Reshaping a minibinder against a retroviral aspartyl protease

An arginine stood on a helix at one side of the binding site, offering both a positive charge and a long aliphatic stem. Nearby lay a proline and several other nonpolar side chains on strands. The target was a retroviral aspartyl protease from the TACK group, and the binder was a 94-residue miniprotein. Every structure and outcome here reflects a computed picture of the interface, and none was measured at the bench.

Target sequence: MGFAKAKFRVVGDSDAFEGVALVDSGAWYTVIDEGLARQLGVKYTGLSVTLTLFSGHRIACREGIINSVTLEEKTAPSELVAVCSINESIKGLLKKQEVEDRLVIGVHTLERLGYAIDVVAHKLIESPGILMI

Starting binder: GKKIRRILIIDFSFPKKDEKAEEYEKLIKEFLDFLRKKFRELAPGNAVEDGDYLQYSGIFIVNNSSKLEEVKERVKKLREKGIRVRVFLIEREV

This is the structural model for those sequences.
Amino acid sequence: MGFAKAKFRVVGDSDAFEGVALVDSGAWYTVIDEGLARQLGVKYTGLSVTLTLFSGHRIACREGIINSVTLEEKTAPSELVAVCSINESIKGLLKKQEVEDRLVIGVHTLERLGYAIDVVAHKLIESPGILMI
Amino acid sequence: GKKIRRILIIDFSFPKKDEKAEEYEKLIKEFLDFLRKKFRELAPGNAVEDGDYLQYSGIFIVNNSSKLEEVKERVKKLREKGIRVRVFLIEREV
């Protein structure tokens, strides 16, 4: 799969937001646009990160934490996110997919919600971006 | 050079109507307190509901990997009691 769509709900310190988001298996962090992050009240860890999104676009971001994330029917408390200024070209692509243009679900969140594997307890996948032990 | 940031994410879940739910919650909170003494906490382990389950999690910066062996042993004990525990160790260059 290149991409999927999923219903989501995110909760920050100040607000909650829900919709349908693109799921990008090539993005490590769930990405939240700076405007939406301000609305939610994201707490920042102080780390800056650079991400590569679904089209190969590289963007500079700030690592943050939201209070919970729900995809479809599964919820995880406290999730690491990347807060980025999503440019209009990327927002245009998201709008054409009829999904939220301020949030993209990444691999880390997927793995925590039901794709996070005790595979390590049985078999281990070793990768710089997928070390789940 | 580049330095590696190591993050431990640990998730716990159990059925909220389990007759042992109060015991599980107590054990999880004790384990999270243990982690707070060993590692820097990035996010609290507040509970959320996920259908019929309660979930807790914690996110910590791991500065000393030698302490992970005790974490693994404590995880094993929680699993033996019936608590679902998922452990994620994430490494990133920073």
């Amino acid at each position: 799969m290149g991409f999927a769509k999923a219903k989501f709900r995110v909760v920050g310190d100040s607000d909650a937001f829900e919709g349908v988001a693109l799921v990008d298996s090539g993005a490590w962090y769930t990405v939240i646009d700076e405007g939406l992050a301000r609305q939610l009240g994201v707490k920042y860890t102080g780390l800056s990160v650079t991400l590569t999104l679904f089209s190969g676009h590289r963007i500079a971001c700030r690592e943050g934490i939201i209070n919970s994330v729900t995809l479809e029917e599964k919820t995880a408390p406290s999730e690491l996110v990347a807060v980025c200024s999503i440019n209009e070209s990327i927002k245009g692509l998201l709008k054409k997919q009829e999904v939220e243009d301020r949030l993209v679900i990444g691999v880390h969140t997927l793995e925590r919600l039901g794709y996070a594997i005790d595979v390590v307890a049985h078999k281990l996948i070793e990768s710089p971006g997928i070390l789940m032990i | 050079g580049k330095k590696i940031r190591r993050i431990l994410i640990i998730d716990f879940s159990f059925p909220k109507k389990d007759e042992k739910a109060e015991e599980y919650e107590k054990l999880i909170k004790e384990f999270l307190d243990f982690l707070r003494k060993k590692f820097r906490e990035l996010a609290p382990g507040n509970a959320v509901e996920d259908g019929d389950y309660l979930q807790y999690s914690g996110i910590f910066i791991v500065n000393n990997s030698s302490k992970l062996e005790e974490v693994k042993e404590r995880v094993k004990k929680l699993r033996e009691k019936g608590i679902r525990v998922r452990v994620f160790l994430i490494e990133r260059e920073v």

Each mutant was compared with the template, the best design up to that point. Swapped residues always belong to the binder, and the partners they touch belong to the target.

Mutant 1 changed Ser57 to Glu and Val87 to Leu. The serine, on strand 3, had lain against Pro77 and hydrogen-bonded to its backbone, while the valine, on strand 4, touched Ile133. The mutant was predicted to bind far worse. It had no reliable modelled pose, so crowding by either larger side chain was only a guess.

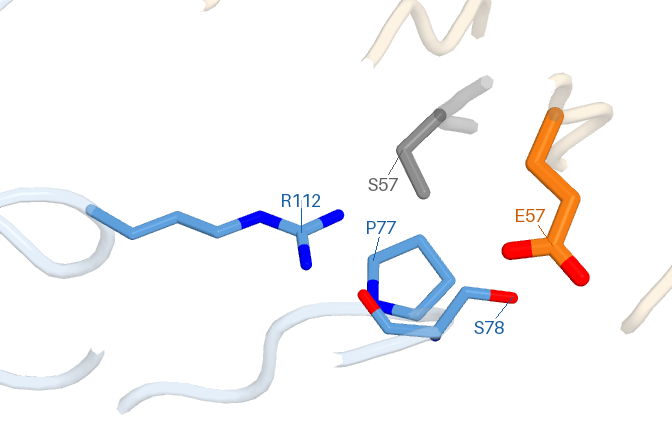
Ser57 to Glu near the target's Pro77, Ser78 and Arg112, with the old side chain gray, the new one orange and target residues blue. These views use one predicted model apiece and draw its polar contacts as dashes; the description keeps to bonds found in a majority of the models.

Mutant 2 changed Asn46 to Arg, Gln55 to Val and Arg86 to Lys. Asn46, on strand 2, had grazed Pro77; Gln55 had met Pro77 and hydrogen-bonded to the Thr75 backbone; Arg86 had no lasting partner. This was a much better predicted binder and became the template. Arg46 formed a salt bridge with Asp13 and a hydrogen bond with Asn67, despite the target's positive Lys43 nearby. Val55 stayed on Pro77, and Lys86 brushed Arg112. The new polar bonds or valine's preference for strands may have contributed.

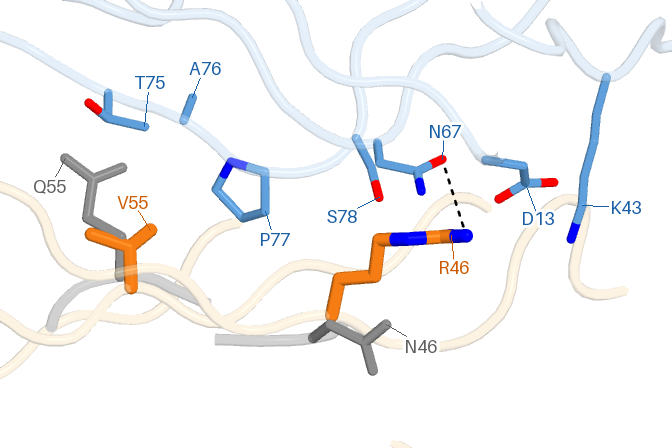
Asn46 to Arg and Gln55 to Val, with the target's Asp13, Lys43, Asn67, Thr75 and Pro77.

Mutant 3 changed Arg46 to His, Ser57 to Asp and Arg84 to Asn. Arg46 had engaged Asp13 and Asn67, Ser57 had held Pro77, and Arg84 was unpartnered. The swaps were expected to hurt. His46 kept Asn67 but lost Asp13, and Asp57 traded its backbone hydrogen bond for a salt bridge with Arg112. Both acids tried at 57 had accompanied losses, perhaps because a carboxylate fitted poorly against the proline.

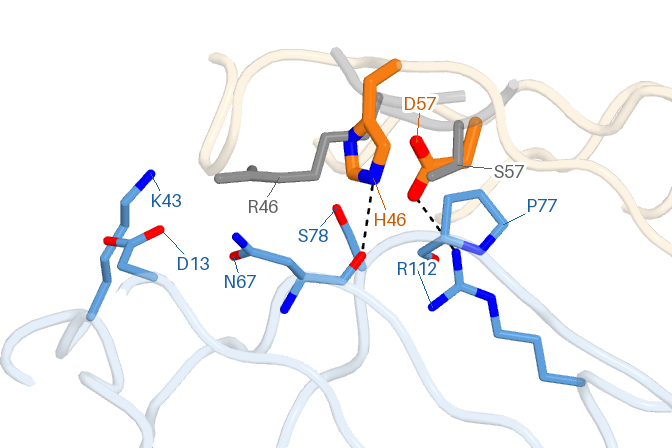
Arg46 to His and Ser57 to Asp, with the target's Asp13, Asn67, Pro77 and Arg112.

Mutant 4 changed Ser57 to Gly, Val87 to Thr and Phe88 to Met. Ser57 had bonded to Pro77, Val87 by now lacked a steady partner, and Phe88 rested on Glu111 and Arg112. Predicted to bind more tightly, this became the template. Gly57 only skimmed the target, Thr87 stayed free, and Met88 kept both partners. The binder's Lys86 now hydrogen-bonded to the backbone of both, suggesting that smaller or more flexible side chains let the helix settle closer.

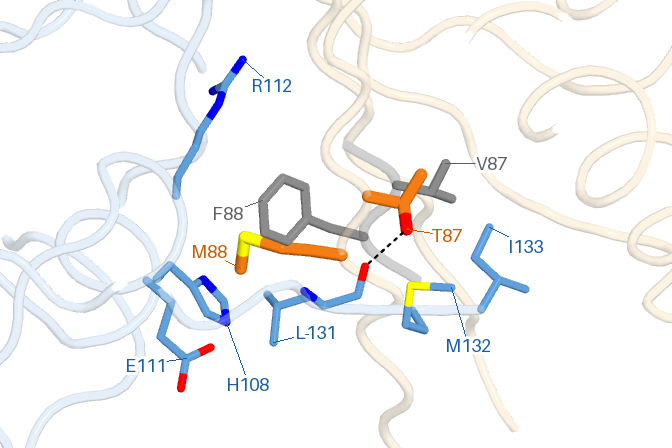
Phe88 to Met and Val87 to Thr, with the target's His108, Glu111, Arg112 and Ile133.

Mutant 5 changed Arg5 to Phe, Val55 to Ser and Lys86 to Gln. Arg5, on strand 1, had lain on Leu47 and paired with Glu63; Val55 covered Pro77; Lys86 gripped Glu111 and Arg112. Predicted binding fell sharply. Phe5 had no steady contact, and Ser55 and Gln86 only grazed their old partners. With several parts of the interface loosened together, no single swap could be blamed.

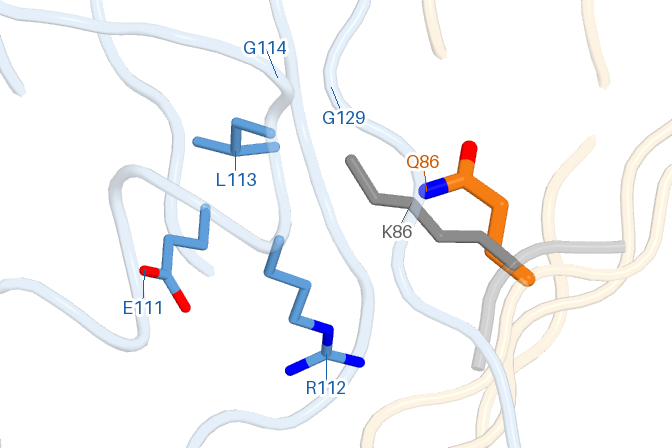
Lys86 to Gln beside the target's Glu111, Arg112 and Gly114.

Mutant 6 changed Ile9 to Tyr, Lys86 to Trp and Val94 to Ile. Ile9 had touched Arg112, Lys86 had bonded to the helix backbone, and Val94 had met Leu47. The result was a poorer predicted binder. Tyr9 added Leu80 and a hydrogen bond to Glu79, Trp86 spread to Ile130 without lysine's bonds, and Ile94 stayed on Leu47. The aromatic rings may have been too bulky around Arg112.

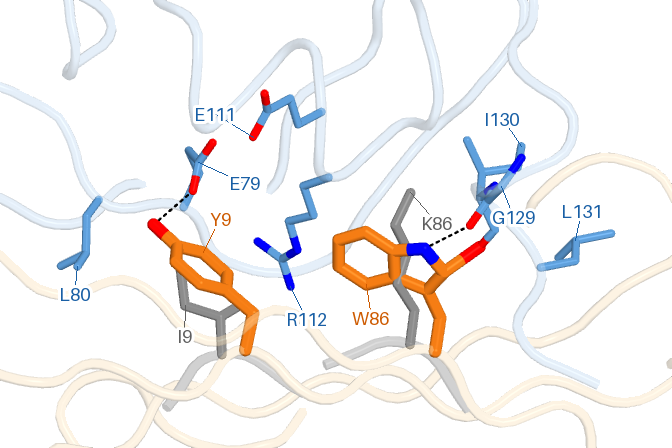
Lys86 to Trp and Ile9 to Tyr, with the target's Glu79, Leu80, Arg112 and Ile130.

Mutant 7 changed Leu42 to Asn, Ala43 to Leu and Thr87 to Leu. The first two, in a loop, had rested on Thr45 and Ile65 respectively, and Thr87 was free. This mutant was predicted to bind much more weakly. Asn42 and Leu43 scarcely reached the target, so the loop had probably lost its seating. Leu87 touched Ile133, but it had also featured in the large loss of mutant 1.

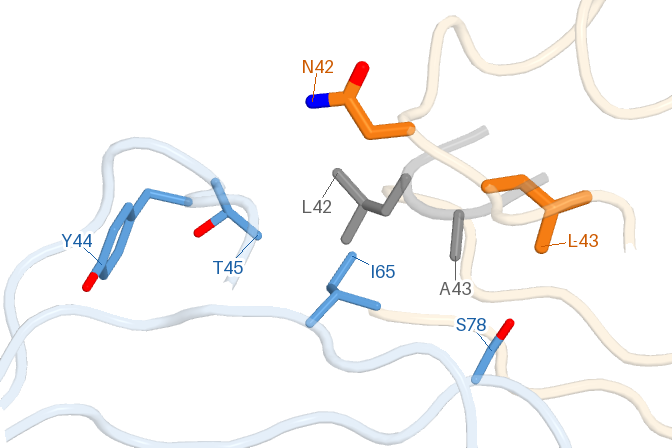
Ala43 to Leu and Leu42 to Asn, with the target's Thr45, Ile65 and Ser78.

Mutant 8 changed Asp11 to Gln and Ile90 to Met. Asp11, on strand 1, had formed a salt bridge with Arg112, and Ile90 had leaned on His108. The pair was expected to hurt badly. Met90 kept His108, but Gln11 offered only a neutral hydrogen bond, and the binder's Ile9 and Lys86 stopped packing against Arg112. The aspartate may have held the arginine in place for them.

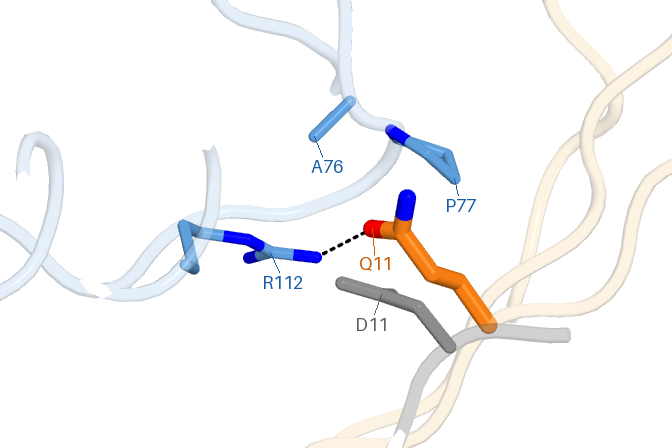
Asp11 to Gln near the target's Ala76, Pro77 and Arg112.

Mutant 9 changed Ile7 to Val, Leu8 to His and Lys86 to Thr. Ile7 had touched Leu80, Leu8 had no partner, and Lys86 had bonded to Glu111 and Arg112. Predicted binding was essentially unchanged, and the template was kept. Val7 only brushed Leu80, while His8 and Thr86 made no steady contact. Lysine's bonds thus looked dispensable, and their loss probably did not explain the earlier declines.

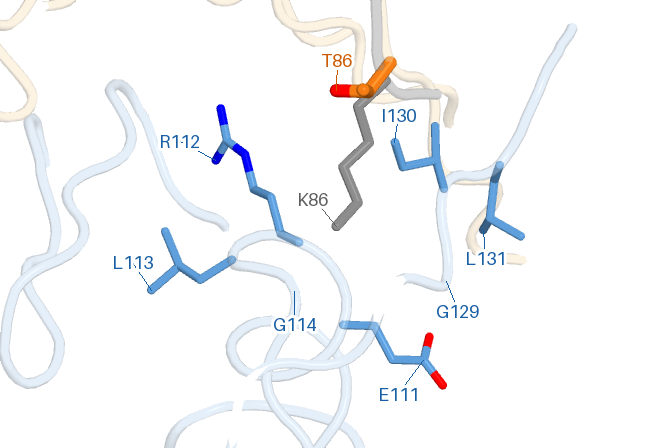
Lys86 to Thr beside the target's Glu111, Arg112 and Ile130.

Mutant 10 changed Thr87 to Ile and Met88 to Arg. Thr87 had been free, while Met88 lay across Glu111 and Arg112. The mutant was predicted to bind worse. Ile87 found no partner, and Arg88 exchanged methionine's packing for a salt bridge with Glu111. A positive charge so near Arg112 may have been a poor substitute for nonpolar cover.

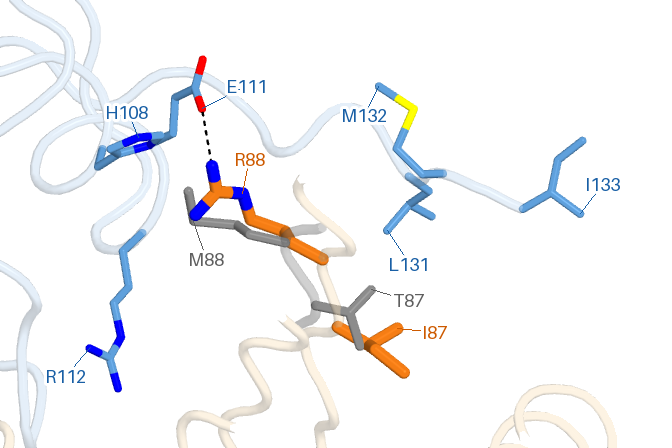
Met88 to Arg and Thr87 to Ile, with the target's Glu111, Arg112 and Ile133.

Mutant 11 changed Asp50 to Val and Ile59 to His. Asp50, on strand 2, had touched Lys74 and hydrogen-bonded to the Thr75 backbone; Ile59, on strand 3, spanned Ser78 to Leu80. A far poorer predicted binder resulted. Val50 only leaned on Thr75, and His59 bonded to the Ser78 backbone while still touching Leu80. Likely costs were the lost aspartate bond and a polar ring beside leucine.

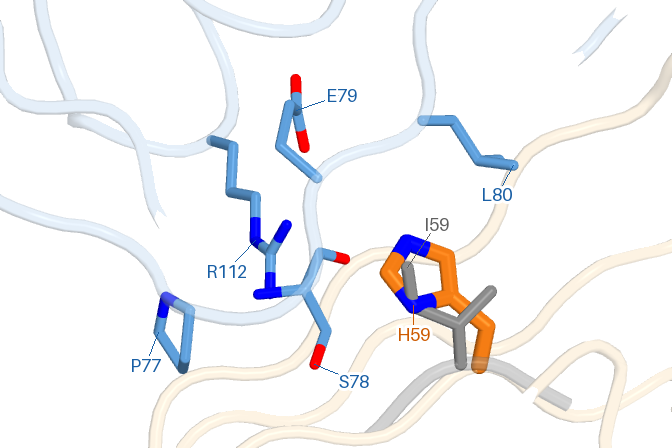
Ile59 to His beside the target's Ser78, Glu79 and Leu80.

Mutant 12 changed Arg5 to Leu, Asp11 to Asn and Arg79 to Gln. Arg5 and Asp11 had paired with Glu63 and Arg112 respectively, and Arg79, on a helix, grazed Met132. These swaps were expected to weaken binding. Leu5 kept only Leu47, Asn11 hydrogen-bonded to Arg112, and Gln79 was free. The binder's Arg92 took over Glu63, but apparently could not offset the lost charge pairs.

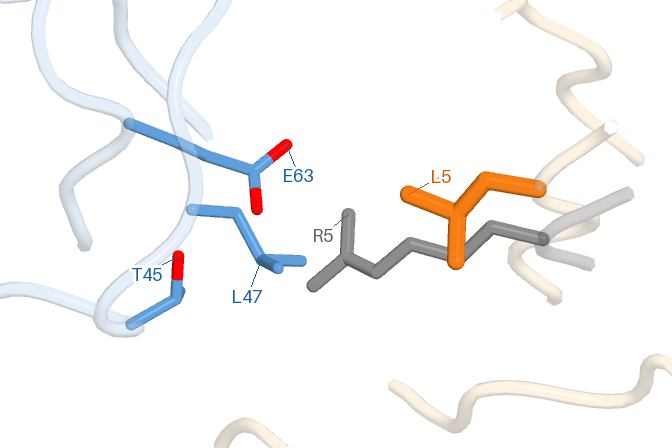
Arg5 to Leu near the target's Thr45, Leu47 and Glu63.

Mutant 13 changed Arg46 to Ala and Arg92 to Asn. In this template Arg46 only rested on Asn67, and Arg92, on strand 4, skimmed Tyr29. The prediction stayed about level, so neither swap was kept. Ala46 made only glancing contacts, while Asn92 hydrogen-bonded to Tyr29 and touched Leu47. Either the effects cancelled or neither arginine mattered much here.

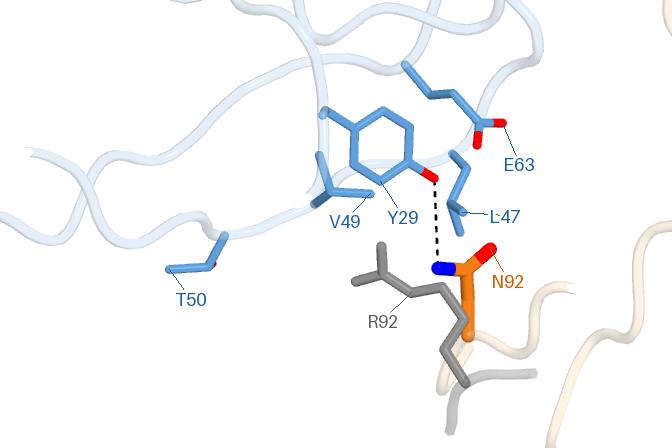
Arg92 to Asn near the target's Tyr29, Leu47 and Val49.

Mutant 14 changed Leu42 to Val and Ile90 to Leu, residues that had touched Thr45 and His108 respectively. It was predicted to bind more weakly. Val42 moved to Ile65, and Leu90 stayed on His108. Altered branching may have spoiled the fit, though the contacts gave no clear explanation.

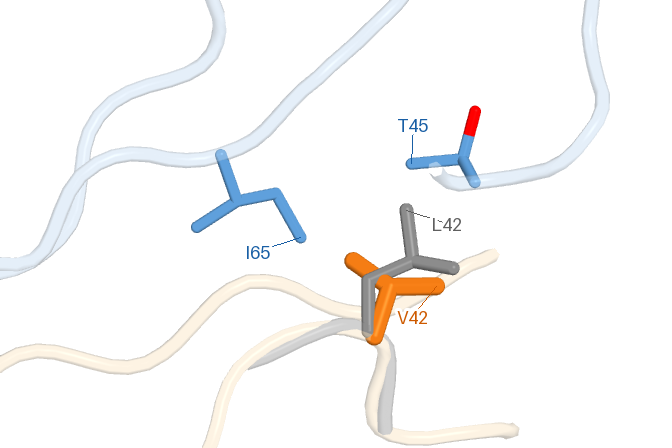
Leu42 to Val near the target's Thr45 and Ile65.

Mutant 15 changed Ala43 to Glu and Ile59 to Leu. Ala43 had touched Ile65, and Ile59 had spanned Ser78 to Leu80. The swaps were expected to help and entered the template. Glu43 kept Ile65, lay against the target's Lys43 and hydrogen-bonded to Ser78, while Leu59 reached from Ile65 to Leu80. Glutamate plausibly suited the patch's polar rim, and leucine its nonpolar centre.

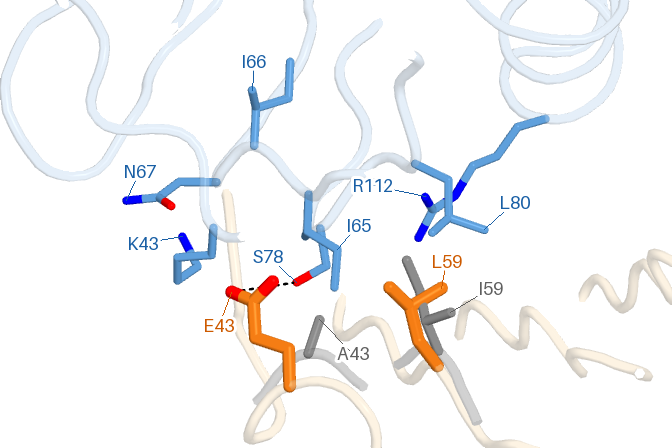
Ile59 to Leu and Ala43 to Glu, with the target's Lys43, Ile65, Ser78 and Leu80.

Mutant 16 changed Val48 to Ala, Tyr56 to Phe and Arg92 to Leu. Val48, on strand 2, had covered Thr75 to Pro77, Tyr56 grazed Pro77, and Arg92 now met Val49. Predicted binding declined. Ala48 retained only Pro77, Phe56 still grazed it, and Leu92 shifted to Tyr29. The thinner cover at 48 was a likely cause.

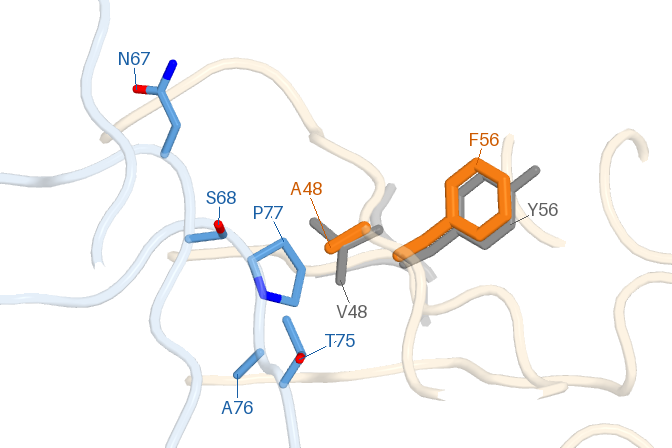
Val48 to Ala and Tyr56 to Phe, with the target's Thr75, Ala76 and Pro77.

Mutant 17 changed Asp11 to Glu, Thr87 to Ile and Arg92 to His. Asp11 had paired with Arg112, Thr87 was free, and Arg92 touched Val49. This was a poorer predicted binder. Glu11 preserved the salt bridge, Ile87 reached Ile133, and His92 hydrogen-bonded to Tyr29. The binder's Lys86 again slipped off the Arg112 side chain, so length may have mattered at 11 as well as charge.

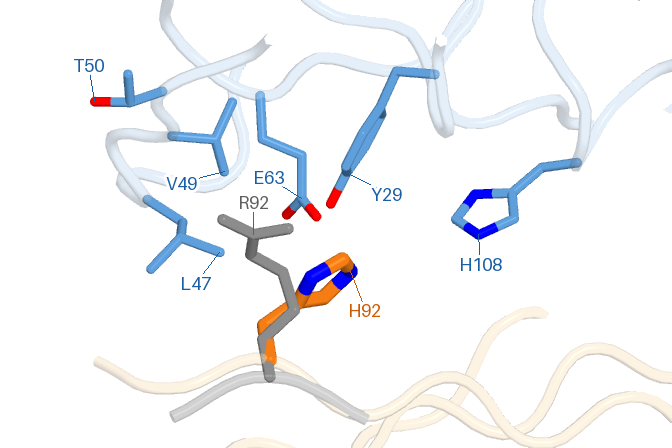
Arg92 to His near the target's Tyr29, Val49 and His108.

Mutant 18 changed Arg36 to Gly, Asp50 to Phe and Val94 to Ile. Arg36, on a helix, had no partner, Asp50 bonded to Thr75, and Val94 brushed Leu47. The combination was predicted to bind worse. Phe50 spread over Thr70 and Glu73 to Thr75 but lost the backbone bond, and Ile94 settled on Leu47. That lost bond may have counted, as may a helix-weakening glycine.

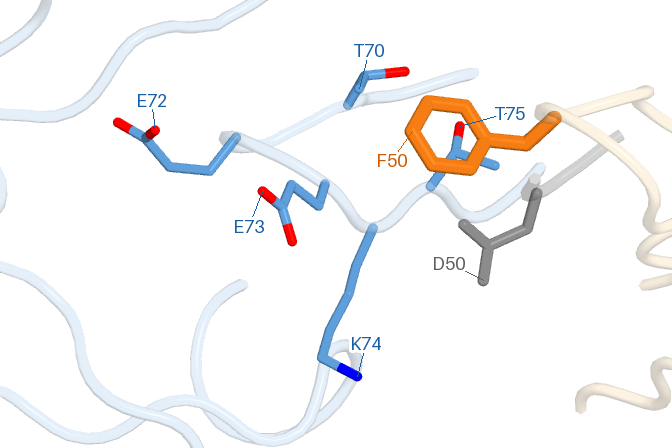
Asp50 to Phe beside the target's Thr70, Glu73, Lys74 and Thr75.

Mutant 19 changed Asp50 to Phe, Phe60 to Tyr and the binder's Glu73 to Lys. Only Asp50 had held the target, at Lys74 and Thr75. The predicted loss of binding was large. Phe50 again spread out without a hydrogen bond, which probably contributed. Tyr60 and Lys73 had no steady partners, so the contacts did not explain the steeper fall.

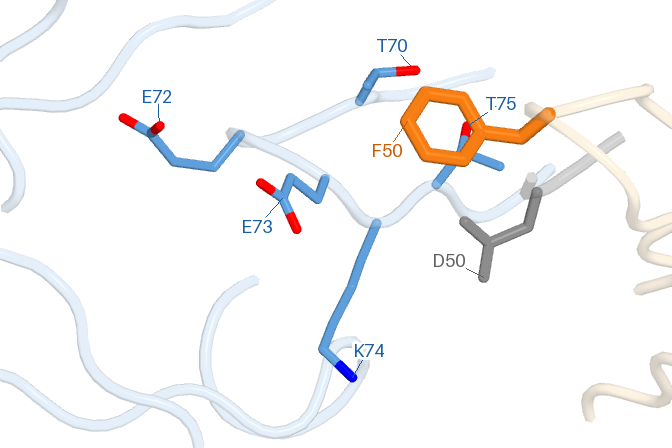
Asp50 to Phe, with the target's Thr70, Lys74 and Thr75.

The best design was mutant 15, which carried forward the swaps of mutants 2 and 4. It had a confidently modelled interface and was predicted to bind far better than the start.

Final binder: GKKIRRILIIDFSFPKKDEKAEEYEKLIKEFLDFLRKKFRELEPGRAVEDGDYLVYGGLFIVNNSSKLEEVKERVKKLREKGIRVKTMLIEREV

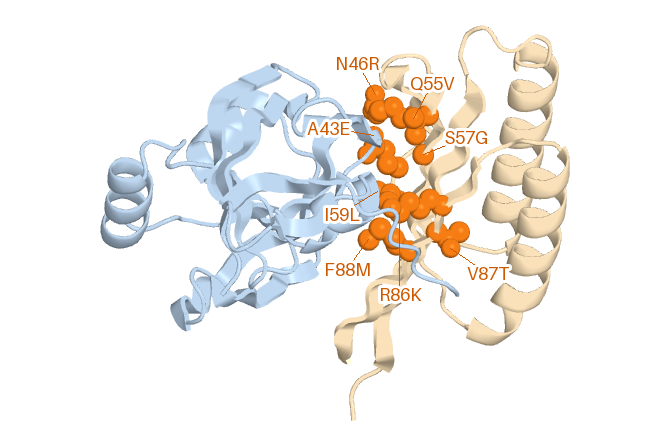
The final complex, with the target pale blue, the binder pale orange and side chains that differ from the start as orange spheres.

Because swaps always came in groups, each preference remained an inference. Around the target's Arg112 and His108, the predictions favored a short acid at binder position 11 and nonpolar support from Ile9, Met88 and Ile90. Along the target's Thr75 to Pro77, they favored valines at 48 and 55, glycine at 57 and a hydrogen-bonding aspartate at 50. The target's Ile65 and Leu80 suited leucine at 59, with glutamate at 43 on the rim, and its Leu47 and Glu63 suited arginine at 5. Positions 46, 86 and 92 tolerated some smaller residues.

The predictions disfavored acids at binder position 57, leucine or isoleucine at 87, a positive charge at 88, and nonpolar replacements at 5 or 50. New salt bridges and broader aromatic contacts were no guarantee of better predicted binding, which tended to follow compact packing with well-placed charges.